The surface around thioredoxin's Cys-Gly-Pro-Cys active site poses a mixed chemical problem. A binder has to cover exposed methionine, proline and alanine side chains while accommodating nearby charges and loop backbone groups that would otherwise hydrogen-bond to water. Here the target is a thioredoxin from Thermodesulfobacteriota, and the binder is an antibody Fv. All structures and binding outcomes described are computed, not measured.

Target sequence: MLRSGSTATVVELDDRKFDQVVGHSSLPVLVDFYSPTCGPCRMMAPVIENLARAYAGRAVIAKLDTSRHQMTAARFQIRGVPTLLFFKNNKLVDQVVGAVPQPEIEQRLNVLLS

Starting design: VH: QVQLQESGPGLVKPSETLSLTCTVSGGSITARNVFWGWIRQPPGKGLEWIGSILNGELKSYNPSLKSRVTISVDTSKNQFSLKMNSMTAADTAVYYCARSREEEEGPGGEKEPVNFDYWGQGTLVTVSS VL: QSALTQPPSVSGAPGQRVAISCTGSSANIGARNYVHWYQQLPRTAPKLLIYGNNKRPSGVPDRFSGSQSGTSASLVITGLQPEDEADYFCQSSGGSGFYLVFGTGTKVTVL

The prefixes H: and L: mark the binder's heavy and light chains, and unprefixed residues belong to the target. Numbering runs sequentially along each chain.

Trial 1 makes H:R32L in CDR-H1, where the arginine grazes Val97 and Gly98. The variant is dropped, as it is predicted to bind worse. It yields no reliable pose, so the reason is uncertain, though leucine cannot offer this stretch of backbone the hydrogen bonds that an arginine side chain could.

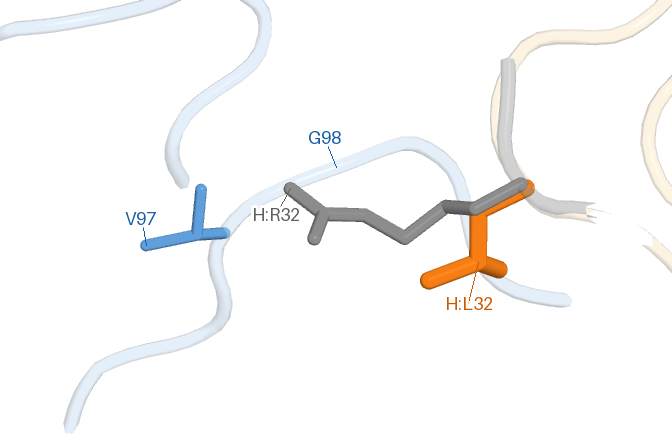
H:R32L near Val97 and Gly98, with the old side chain in gray, the new one in orange and target residues in blue. Here and below, any dashes link polar atoms that lie close in one sampled model; the text counts only contacts that most of the models share.

Trial 2 combines H:V114S in CDR-H3 with L:F98L in CDR-L3. The valine only skims Gly39, whereas the phenylalanine lies against Gly39, Arg42 and Met43 on the active-site helix. Predicted recognition of the target is far poorer than in the running best. The complex cannot be modelled with confidence. Both mutations remove nonpolar bulk, and either could be responsible.

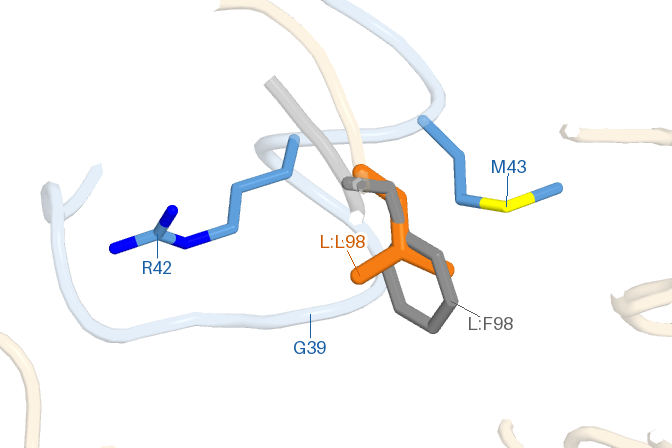
L:F98L with Gly39, Arg42 and Met43.

Trial 3 pairs H:K59M in CDR-H2 with L:G97Y in CDR-L3. The lysine has marginal contact with Met43, and the glycine backbone hydrogen-bonds to Arg42. Applied to this binder, the pair is predicted to be strongly detrimental. No dependable pose emerges, and this trial alone cannot separate the mutations.

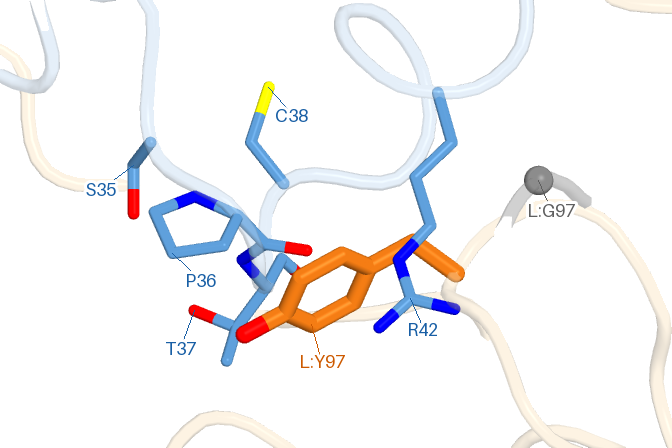
L:G97Y laid onto the earlier design's pose, with Ser35, Pro36, Thr37, Cys38 and Arg42.

Trial 4 makes H:L58G in CDR-H2, where the leucine rests on Met43. Basically, the mutation pushes predicted binding sharply downward. The variant's placement is uncertain, but glycine probably leaves the methionine less well covered and may loosen the loop.

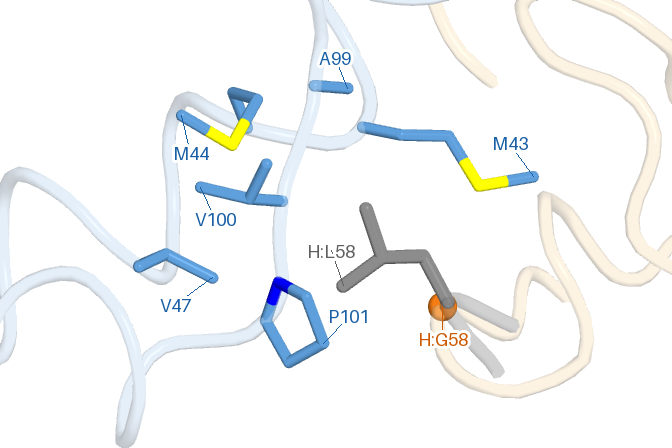
H:L58G laid onto the earlier design's pose, with Met43, Met44, Val47, Ala99, Val100 and Pro101.

Trial 5 makes H:S60G, at another CDR-H2 residue lying against Met43. In the prediction, this leaves the binder about as potent as the running best, which remains the starting design. Glycine hardly reaches Met43, while H:Leu58 picks up contact with Met44. The serine's contribution seems small or easily offset.

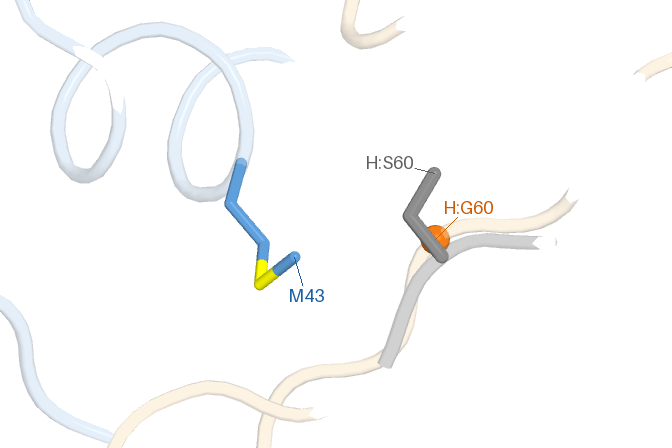
H:S60G beside Met43.

Trial 6 combines H:E105Y in CDR-H3 with L:G97R. The glutamate brushes Arg79, Gly80 and Val81, and the glycine has its backbone hydrogen bond to Arg42. Here the pair lowers predicted binding. There is no trustworthy pose to inspect. An arginine near Arg42 could be repelled, or the tyrosine could crowd the target loop.

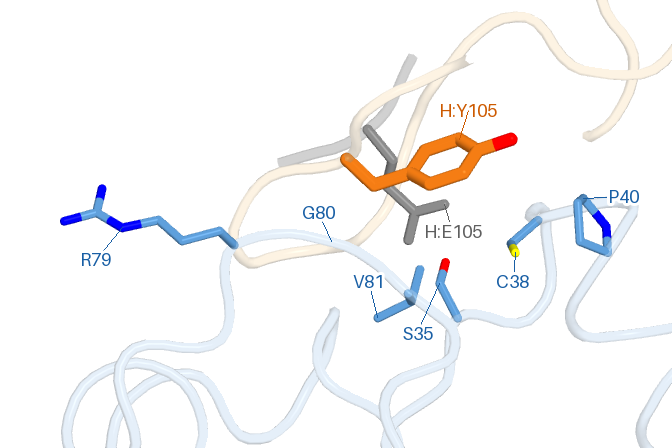
H:E105Y with Ser35, Cys38, Pro40, Arg79, Gly80 and Val81.

Trial 7 makes L:G97Y alone, replacing the glycine whose backbone engages Arg42. The variant is a keeper: it is predicted to bind better and becomes the running best. In place of the Arg42 bond, the tyrosine lies along Ala45, Pro46 and Glu49 and hydrogen-bonds to Glu49. H:Leu58 also gains contact with Ala99. Tyrosine plausibly suits this helix because its ring covers small nonpolar residues while its hydroxyl can reach a carboxylate. The loss in trial 3 therefore points to H:K59M, alone or in combination with the tyrosine.

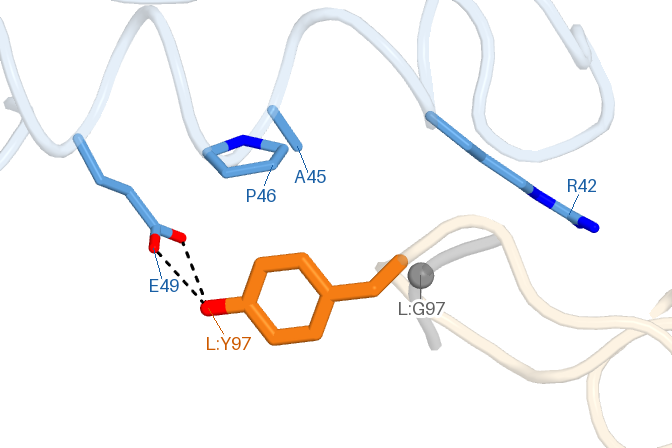
L:G97Y with Arg42, Ala45, Pro46 and Glu49.

Trial 8 pairs H:K111W in CDR-H3 with L:R32G in CDR-L1. In the running best, the lysine contacts Cys38 and hydrogen-bonds to the Val81 backbone, while the arginine skirts Pro36, Thr37, Asp65 and Ser67. Modelled recognition is far poorer than in the running best, and no reliable pose results. Tryptophan may be too bulky beside the active site, or glycine may unsettle CDR-L1.

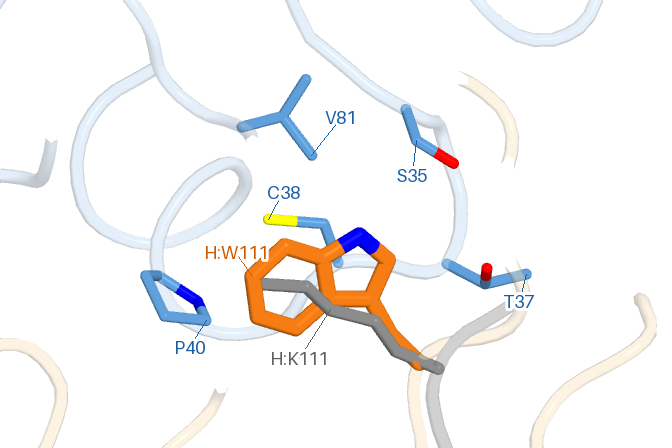
H:K111W with Ser35, Thr37, Cys38, Pro40 and Val81.

Trial 9 combines H:E102N in CDR-H3 with L:S96K in CDR-L3. The glutamate sits against Cys38 and Pro40 and hydrogen-bonds to the Gly39 backbone, while the serine lightly touches Arg42 and Ala45. The pair is predicted to be highly beneficial for binding, and both mutations are carried forward. H:Asn102 keeps only the Pro40 contact, and L:Lys96 forms a salt bridge with Glu49. The H:Pro107 backbone regains a hydrogen bond to Thr66, while H:Lys111 loses its Cys38 and Val81 contacts, which suggests those are dispensable. The new charge pair is an attractive explanation, but removing a carboxylate from a largely nonpolar spot could also help.

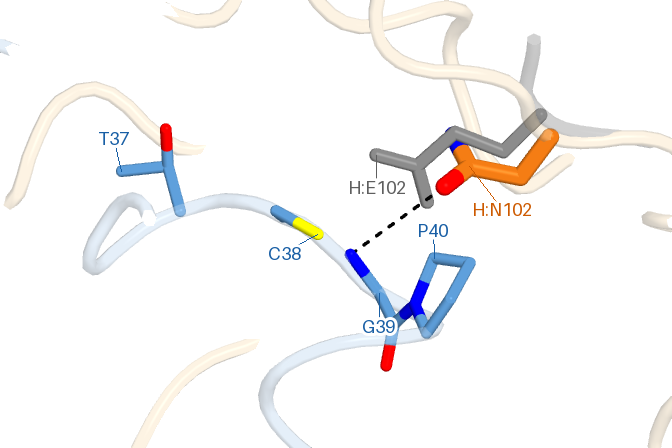
H:E102N with Thr37, Cys38, Gly39 and Pro40.

Trial 10 makes H:N55L and H:L58F in CDR-H2. The asparagine hydrogen-bonds to the Ala99 backbone, and the leucine nestles against Met43, Ala99 and Val100. Together they push computed binding steeply downward. H:Leu55 touches Ala99 without the hydrogen bond. H:Phe58 keeps the old contacts and adds Met44, Val47 and Pro101, and H:Glu105 gains a backbone-to-backbone hydrogen bond with Val81. Wider contact is evidently not enough: the cost may be an unpartnered backbone group at Ala99, a ring too large for the patch, or both.

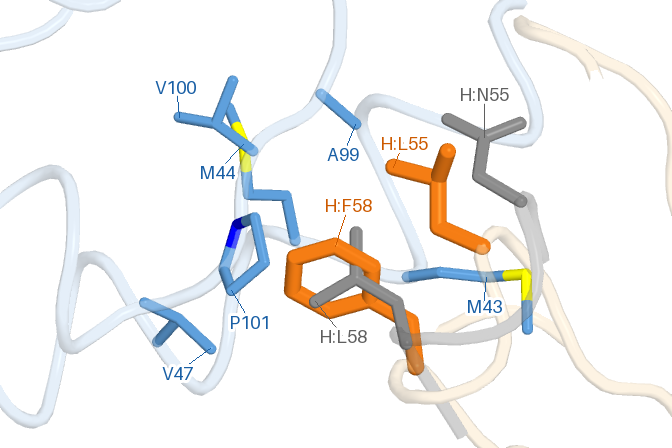
H:L58F and H:N55L with Met43, Met44, Val47, Ala99, Val100 and Pro101.

Trial 11 makes H:G108N in CDR-H3, where the glycine just reaches Ser35, Thr66 and Ser67. The mutation is expected to leave the binder about equally potent, and it is not kept. The asparagine leans on Ser67, and its backbone hydrogen-bonds to Ser35. Such polar contacts may only repay the cost of displacing water.

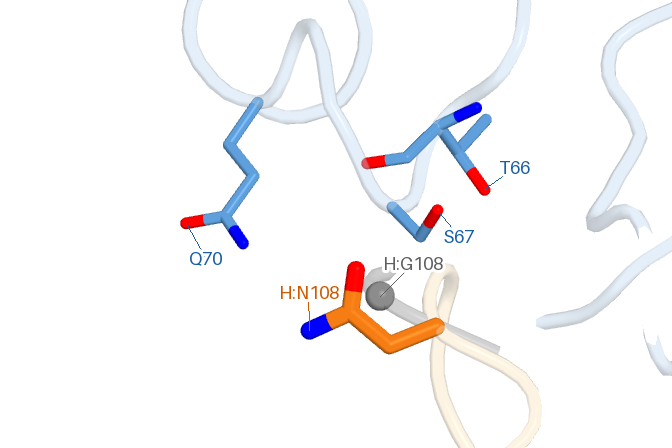
H:G108N with Thr66, Ser67 and Gln70.

Trial 12 pairs H:P113G in CDR-H3 with L:Y34P in CDR-L1. Neither original residue has a consistent contact with the target. Here the pair raises predicted binding and becomes the running best. The new residues make no consistent contact either, so contacts do not explain the gain. Altered loop shape or flexibility is one possibility.

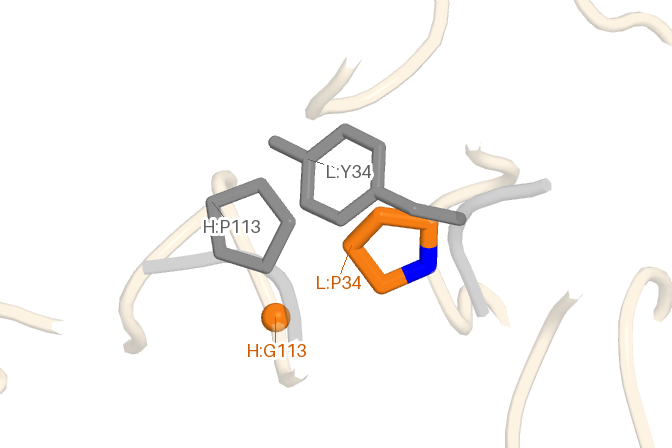
H:P113G and L:Y34P, with no target residue close enough to be drawn.

Trial 13 combines H:K59R with L:F98L. The lysine grazes Met43, and the phenylalanine covers Gly39, Arg42 and Met43. The variant is dropped, being predicted to bind worse. H:Arg59 stays at the fringe of Met43, while L:Leu98 retains Arg42 and Met43 but loses Gly39. Reduced coverage of the helix would also fit trial 2, although L:F98L is not isolated in either case and position H:59 is already suspect.

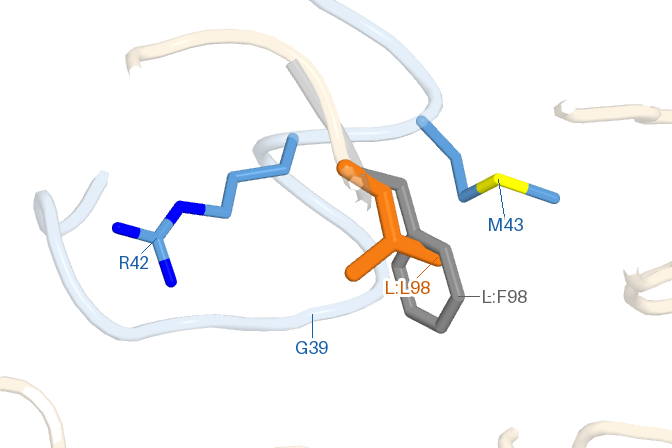
L:F98L beside Gly39, Arg42 and Met43.

Trial 14 makes L:S93R and L:Y97A in CDR-L3. The serine hydrogen-bonds to Arg42, and the tyrosine spans Ala45, Pro46 and Glu49, hydrogen-bonding to the glutamate. Predicted recognition is far poorer than in the running best, with no credible pose. Alanine presumably gives up the tyrosine's reach, and arginine would put a positive charge beside Arg42, but their shares of the loss are unknown.

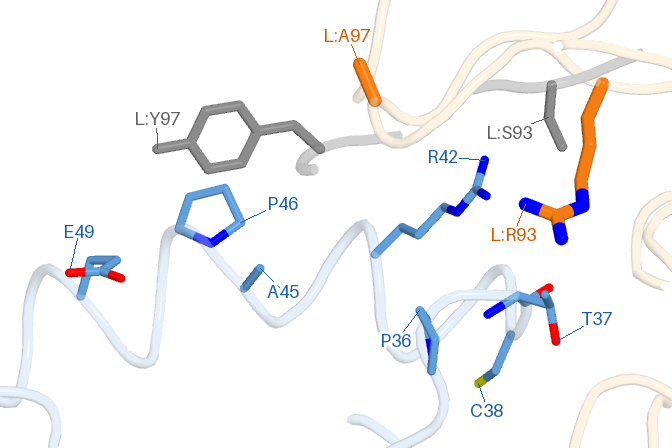
L:Y97A and L:S93R with Pro36, Thr37, Cys38, Arg42, Ala45, Pro46 and Glu49.

The best design overall comes from trial 12 and carries H:E102N, H:P113G, L:Y34P, L:S96K and L:G97Y. It is predicted to bind far better than the starting design, and its interface is modelled with confidence.

Final design: VH: QVQLQESGPGLVKPSETLSLTCTVSGGSITARNVFWGWIRQPPGKGLEWIGSILNGELKSYNPSLKSRVTISVDTSKNQFSLKMNSMTAADTAVYYCARSRNEEEGPGGEKEGVNFDYWGQGTLVTVSS VL: QSALTQPPSVSGAPGQRVAISCTGSSANIGARNPVHWYQQLPRTAPKLLIYGNNKRPSGVPDRFSGSQSGTSASLVITGLQPEDEADYFCQSSGGKYFYLVFGTGTKVTVL

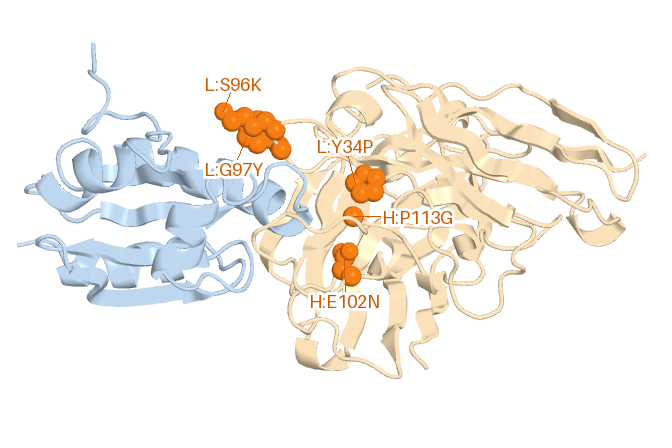
The whole final complex, with the target in pale blue, the binder in pale orange and side chains that differ from the start as orange spheres.

The predictions favor a binder that covers the start of the active-site helix with nonpolar side chains. H:Phe35, H:Leu54 and L:Phe98 share the patch formed by Gly39, Pro40 and Met43, and a leucine at H:58 bridges from Met43 to Ala99 and Val100. Farther along the helix, they favor tyrosine at L:97, the only gain traced to a single mutation, and a lysine at L:96 paired with Glu49, despite its proximity to Lys63. That lysine shares its credit with the neutral H:Asn102, and the favored H:Gly113 and L:Pro34 likewise come as a pair.

Around this core, the favored design gives Arg42 neutral hydrogen-bond partners: L:Asn33, L:Ser93 and the L:Gly95 backbone. Exposed target backbone is met by H:Arg32 at Val97 and H:Asn55 at Ala99, and by the backbones of H:Glu105 at Val81 and H:Pro107 at Ser67.

The predictions argue most directly against glycine at H:58, leucine at H:32 and, alongside L:Tyr97, methionine at H:59. Paired mutations also counsel against shrinking the aromatic residues at L:97 and L:98, placing arginine beside Arg42, or trading polar contacts for hydrophobic bulk. Added contacts alone do not ensure better predicted binding.